# Fitting a nanobody to holo-[acyl-carrier-protein] synthase

An arginine stood out on one helix of the target, holo-[acyl-carrier-protein] synthase. The starting nanobody met it in two ways, pairing aspartates with its charge and laying a valine against it and the neighbouring phenylalanines.

Target sequence: MAIGVDIEDIERFKGKSEDFFNRVFTDLELEYCFKYSKPESHLAARFCAKEAVVKALTALDIENVSYKDIEVFHNEKHCPQIRILKPIDKNIIFQLSLSHDRTKAIAFVTAQEQ

Starting nanobody: QLQLQESGPGLVKPSETLSLTCTVSGGSIFVPRSAFGWIRQPPGKGLEWIGHIDNVWDPYYNPSLENRVTISVDTSKNQFSLKLSSVTAADTAVYYCARGSSEGPGGLDPDYRGQGTLVTVSS

Every structure and outcome here came from computer prediction, with nothing measured in an assay. At each step, a script made swaps in the template, meaning the best design so far. All swaps were in the binder, mostly in its CDR1 and CDR2 loops, and numbering runs sequentially along each chain.

## Step 1

Asn55 to Pro replaced a CDR2 residue that lay against the target's Phe47 and hydrogen-bonded to Glu51. Predicted affinity rose, and the variant became the template. Proline only grazed the target's Phe20, Phe47 and Tyr67, while binder Arg33 gained a backbone hydrogen bond to Tyr67. The rigid ring may have steadied a useful loop shape.

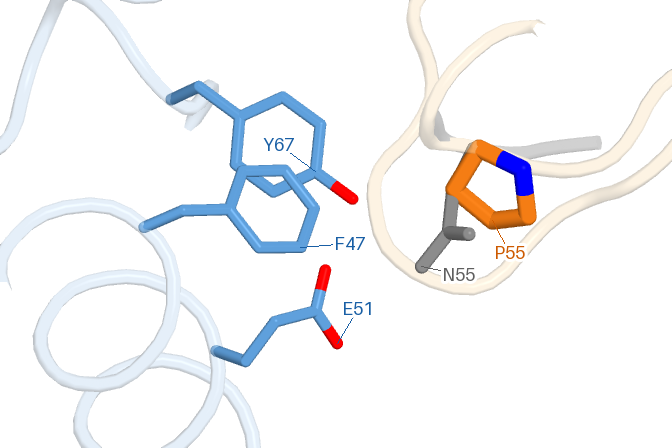
Asn55 to Pro, with the old side chain gray, the new one orange, and target Phe47, Glu51 and Tyr67 blue. In every panel, a dashed line is a polar contact in that particular model; the text counts only contacts that most of the models share.

## Step 2

Pro32 to Leu, Val56 to Met and Asp58 to Glu came together. In CDR1, Pro32 had touched target Val54, Ser66 and Tyr67. In CDR2, Val56 had rested on target Arg12, Phe13 and Phe47, and Asp58 had formed salt bridges with Arg12 and Lys16. The modelled interface was far worse than the template's. No reliable pose emerged to show which swap was responsible.

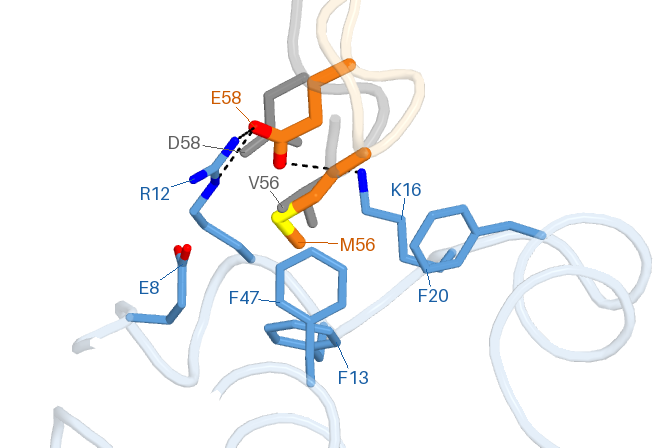
Val56 to Met and Asp58 to Glu, near target Arg12, Phe13 and Lys16.

## Step 3

Next came Ser34 to Lys, Val56 to Ile and Trp57 to Leu. Ser34 had no lasting contact, Val56 sat on target Arg12, Phe13 and Phe47, and Trp57 touched Asp19 and Phe20. The combination greatly helped predicted binding and was carried forward.

Lys34 found no steady partner, Ile56 kept valine's contacts, and Leu57 touched only target Phe20. Binder Phe30 now reached that ring too, while Arg33 lost its backbone hydrogen bond. Snugger hydrophobic packing could explain the gain, though this step isolated no swap.

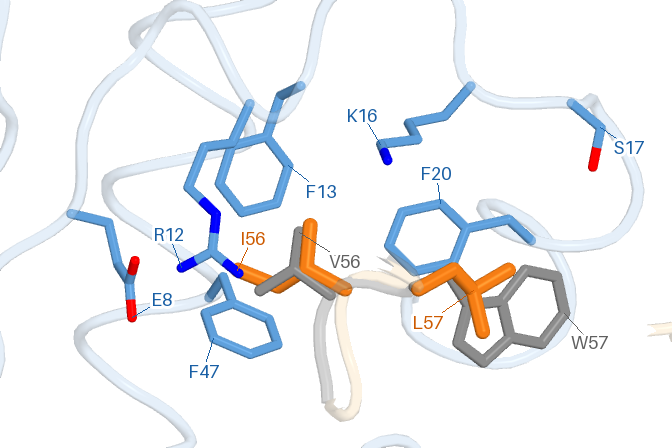
Val56 to Ile and Trp57 to Leu, near target Phe13, Phe20 and Phe47.

## Step 4

Phe30 to Gly removed a ring touching target Phe20, Arg23, Val24 and Tyr67. It came with Ile56 to Thr and Asp58 to Ser, both at contacts with target Arg12. Predicted binding dropped sharply, and the binder's placement became uncertain. Losing nonpolar surface and a charge together was probably too costly.

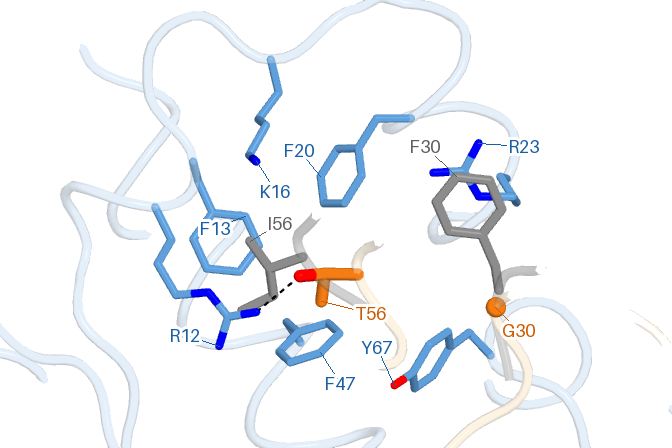
Ile56 to Thr and Phe30 to Gly, near target Phe13, Phe20 and Tyr67.

## Step 5

Val31 to Trp, Arg33 to Phe and Asp58 to Tyr introduced aromatic rings. Val31 had brushed target Tyr67, Arg33 had leaned on Val54 and Lys55, and Asp58 had paired with Arg12 and Lys16. This form was predicted to perform far worse than the template. Without a dependable pose, crowding and lost charge pairing remained guesses.

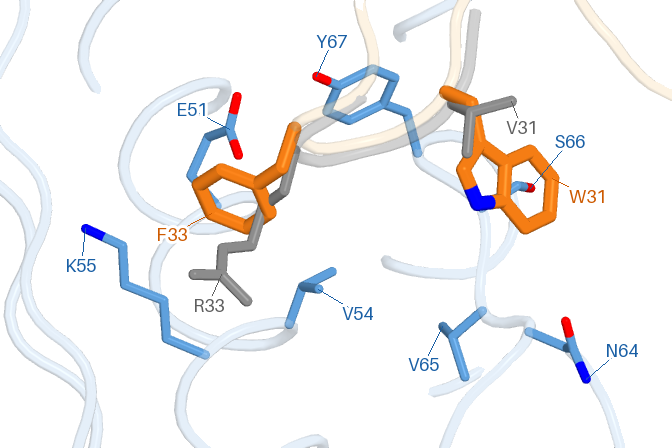
Arg33 to Phe and Val31 to Trp, near target Val54, Lys55 and Tyr67.

## Step 6

Pro55 to Glu altered a contact with target Phe47 and Tyr67, while Ile56 to Thr and Asp58 to Glu changed the residues beside target Arg12. Computed affinity fell steeply, leaving no clear binding geometry. A more polar, more flexible CDR2 may have suited the aromatic surface poorly.

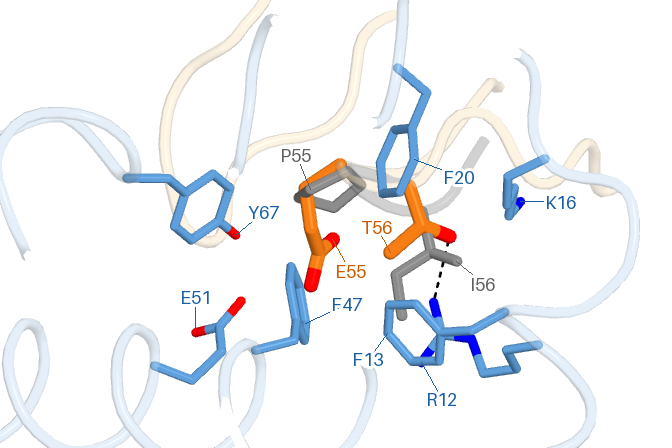
Ile56 to Thr and Pro55 to Glu, near target Phe47, Glu51 and Tyr67.

## Step 7

Leu57 to Trp put the starting residue back where leucine touched target Phe20. The predicted interface was worse than the template's. Tryptophan added contact with target Asp19, but among several nearby shifts, binder Phe30 lost touch with Phe20. The larger ring seemed to gain its contact at a neighbour's expense.

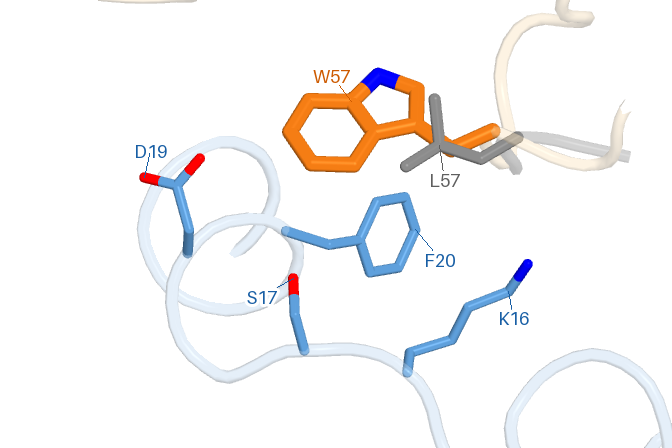
Leu57 to Trp, beside target Asp19 and Phe20.

## Step 8

Ile56 to Glu changed the side chain nestled against target Arg12, Phe13 and Phe47. This swap alone badly hurt predicted binding, and no trustworthy pose remained. Despite the nearby arginine, a carboxylate probably paid too much to shed its water between phenylalanines.

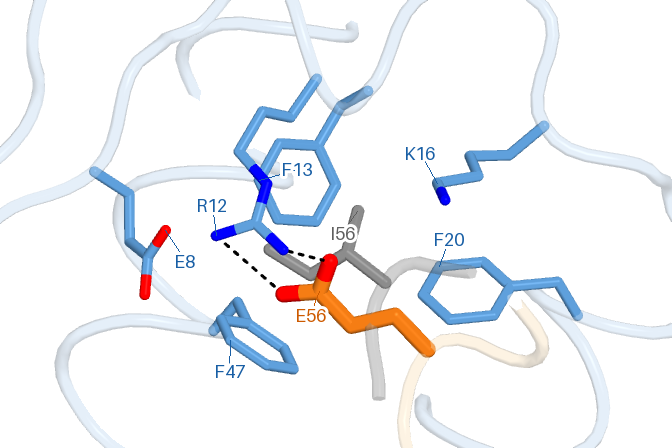
Ile56 to Glu, among target Glu8, Arg12, Phe13 and Phe47.

## Step 9

Leu57 to Met offered target Phe20 an unbranched partner in place of a branched one. Expected binding stayed about level, and the template kept leucine. Methionine touched the same ring, suggesting that either medium-sized hydrophobic side chain could serve.

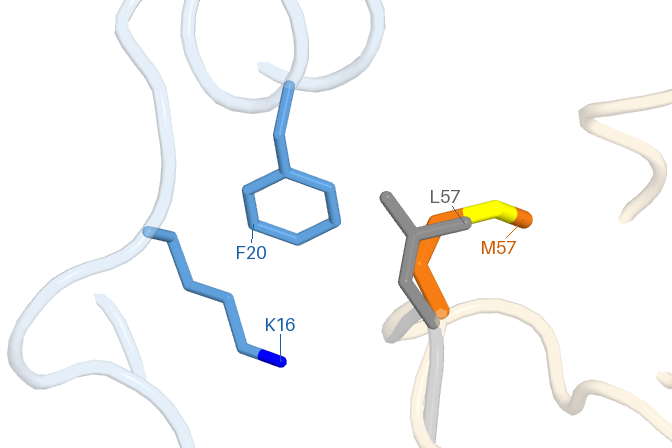
Leu57 to Met, beside target Lys16 and Phe20.

## Step 10

Phe30 to Tyr, Pro32 to Leu and Arg33 to Gln reworked CDR1, where the old residues covered target Phe20, Tyr67, Val54 and their neighbours. The binder was predicted to hold the target far less firmly. Its pose was unresolved, so the contacts offered no explanation, though losing proline may have loosened the loop.

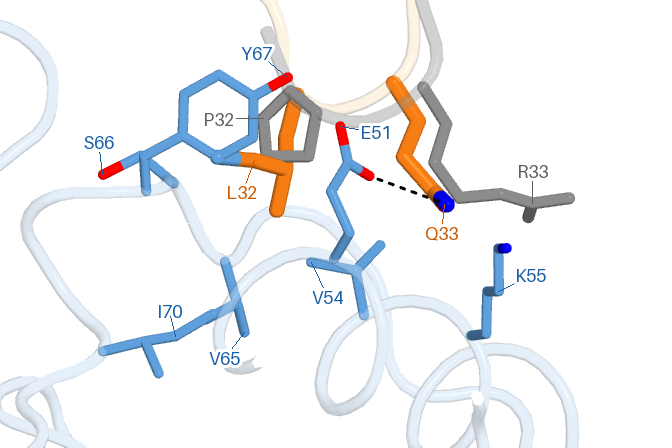
Pro32 to Leu and Arg33 to Gln, near target Val54, Lys55 and Tyr67.

## Step 11

Phe30 to Ile came with Ala35 to Ser and Leu57 to Met. Phe30 had touched target Phe20, Arg23, Val24 and Tyr67, Leu57 had shared Phe20, and Ala35 had no steady partner. This form performed better in the prediction and became the template.

Ile30 gave up only Val24, Met57 stayed on Phe20, and Ser35 made no lasting contact. Binder Ile56 reached target Glu8, and framework Ser76 gained a backbone hydrogen bond to target Asp19. Since Met57 alone had been neutral, the CDR1 swaps may have let the binder settle differently, but neither was tested separately.

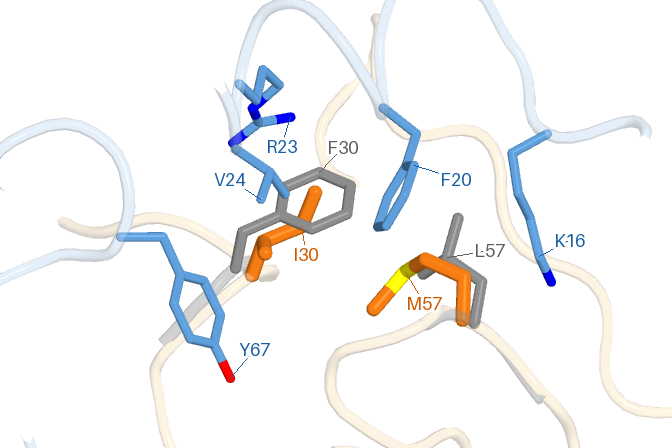
Phe30 to Ile and Leu57 to Met, near target Phe20, Arg23 and Tyr67.

## Step 12

Asp58 to Trp replaced the carboxylate bridging target Arg12 and Lys16. Predicted affinity fell far below the template's. Tryptophan lay against Arg12, but both salt bridges disappeared, and binder Ile56 traded target Glu8 for Phe20. Packing apparently could not replace a negative charge between these basic residues.

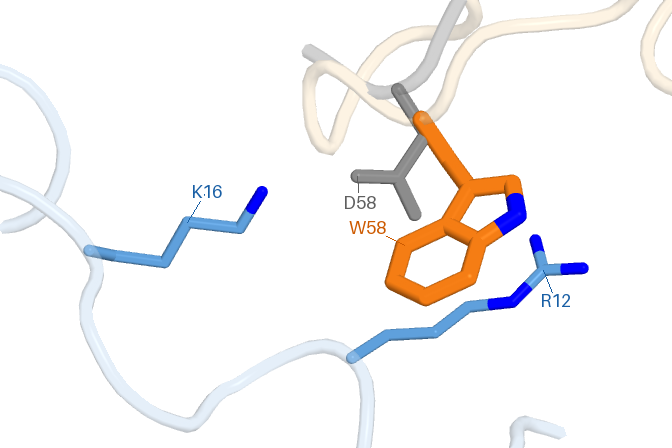
Asp58 to Trp, beside target Arg12 and Lys16.

## Step 13

Ile56 to Val trimmed a carbon from the side chain touching target Glu8, Arg12, Phe13 and Phe47. The computed interface was worse than the template's. Valine no longer reached Glu8, and binder Tyr60 lost a hydrogen bond to Arg12. Isoleucine probably filled this space more completely.

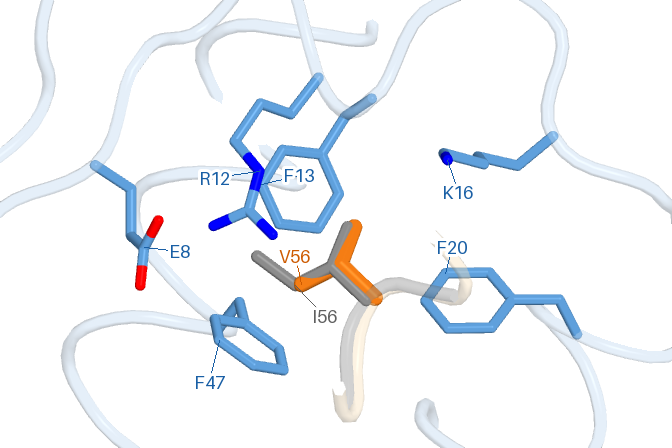
Ile56 to Val, among target Glu8, Arg12, Phe13 and Phe47.

## Step 14

Ile30 to Ser, Pro32 to Ile and Pro55 to Lys all changed residues touching target Tyr67. Together they severely hurt predicted binding and left no convincing pose. Lost hydrophobic cover and freer loops were plausible causes, but could not be told apart.

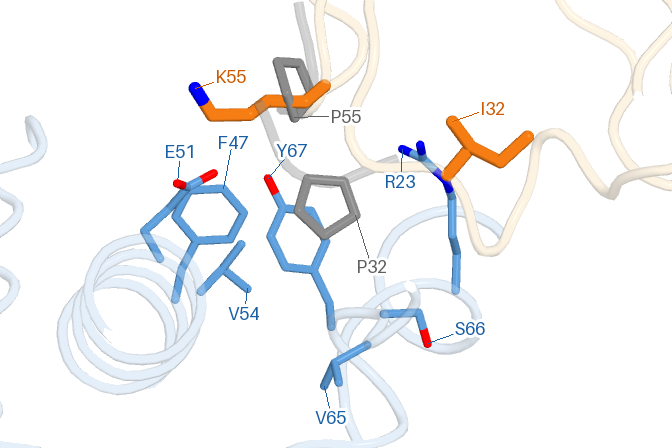
Pro55 to Lys and Pro32 to Ile, near target Phe47, Val54 and Tyr67.

## Step 15

Ile30 to Met exchanged the residue resting on target Phe20, Arg23 and Tyr67. Modelled binding dropped. Methionine missed Tyr67, and hydrogen bonds vanished from binder Ser28 and Thr75 to target Arg23, and from binder Ser76 to target Asp19. The more rigid isoleucine may have kept this polar rim aligned.

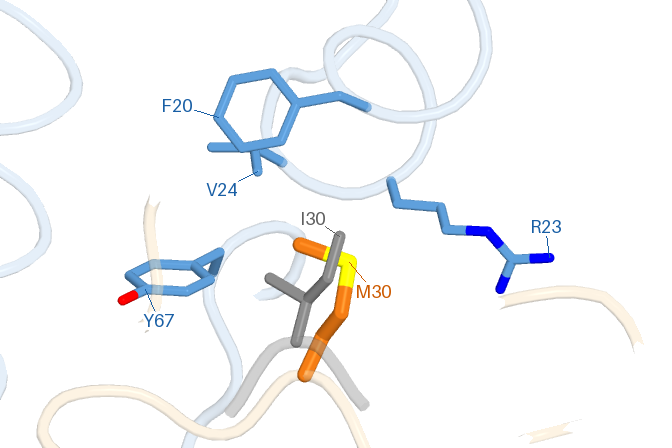
Ile30 to Met, near target Phe20, Arg23 and Tyr67.

## Step 16

Ile56 to Tyr, at the contact with target Phe13 and Phe47, came with Ser101 to Tyr and Gly106 to Thr, at CDR3 positions lacking steady contacts. The binder was expected to hold the target much less firmly. Yet Tyr56 kept isoleucine's partners and added a hydrogen bond to target Glu8, while the CDR3 pair stayed unengaged. The contacts did not explain the loss.

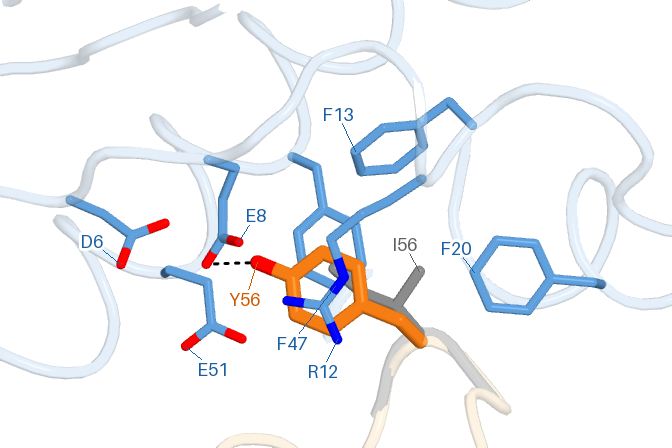
Ile56 to Tyr, among target Glu8, Arg12, Phe13 and Phe47.

## Step 17

Pro32 to Glu changed the contact with target Val54, Ser66 and Tyr67, while Ile56 to Leu and Asp58 to Glu reshaped those around target Arg12. This form fared far worse in the prediction, with no settled pose. A charge beside Val54 may have been costly, though the conservative swaps could also have contributed.

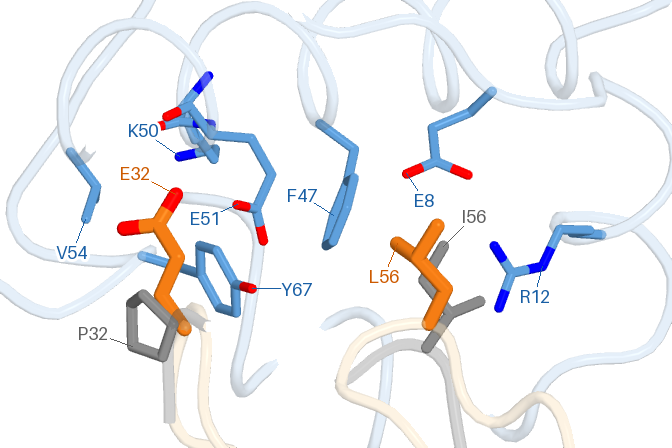
Ile56 to Leu and Pro32 to Glu, laid onto the template's pose near target Phe47, Val54 and Tyr67.

## Step 18

Ser28 to Gly, Ile30 to Phe and Asp58 to Ser came together. Ser28 had hydrogen-bonded to target Arg23, Ile30 had rested against it, and Asp58 had paired with Arg12 and Lys16. Predicted affinity fell sharply, and the pose was uncertain. Removing Asp58's charge was a likely contributor, given step 12.

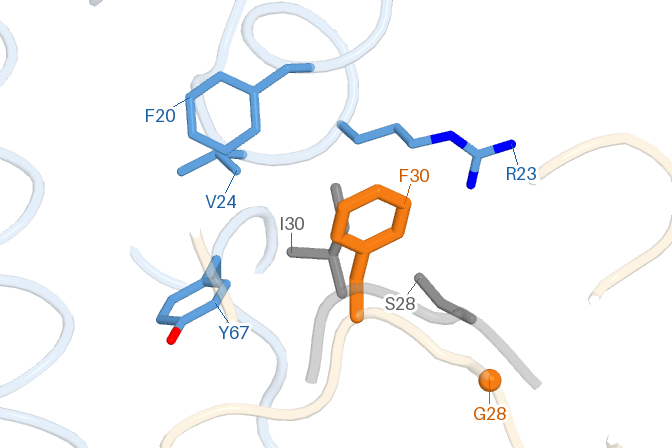
Ile30 to Phe and Ser28 to Gly, near target Phe20, Arg23 and Tyr67.

## What the target wants

The best design came from step 11 and was predicted to bind far better than the start. It carried Ile30, Lys34, Ser35, Pro55, Ile56 and Met57.

Final nanobody: QLQLQESGPGLVKPSETLSLTCTVSGGSIIVPRKSFGWIRQPPGKGLEWIGHIDPIMDPYYNPSLENRVTISVDTSKNQFSLKLSSVTAADTAVYYCARGSSEGPGGLDPDYRGQGTLVTVSS

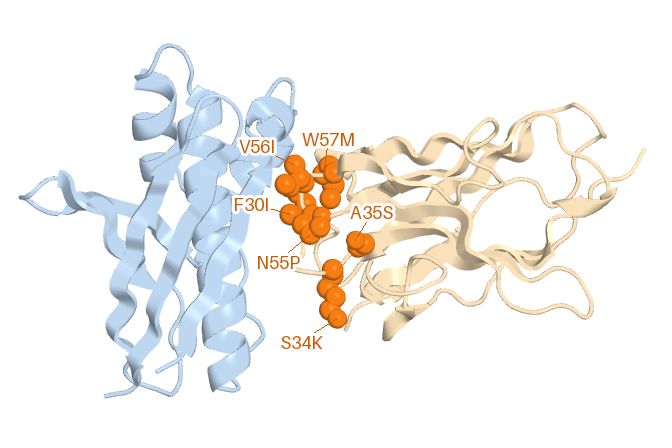
The final complex, with the target pale blue, the binder pale orange, and side chains that differ from the start as orange spheres.

The predictions favored a CDR2 with hydrophobic residues flanked by acids. Binder Asp54 paired with target Arg12, and Asp58 with both Arg12 and Lys16. Between them, position 55 preferred proline to asparagine. Position 56 did best with isoleucine against target Phe13 and Phe47, and position 57 suited leucine or methionine against Phe20.

In CDR1, the favored design placed compact, nonpolar Ile30 and Pro32 around target Tyr67, with Arg33 along Val54 and Lys55. Binder Ser28 and framework Thr75, Ser76 and Asn78 supplied a rim of hydrogen bonds at target Asp19 and Arg23.

The predictions argued against glutamate or the shorter valine at 56, tryptophan at 57 or 58, and methionine at 30. Every variant lacking Asp58 or Pro32 fared far worse, although Pro32 was never changed alone. On this surface, close fit and well-placed charge appeared to count for more than extra bulk.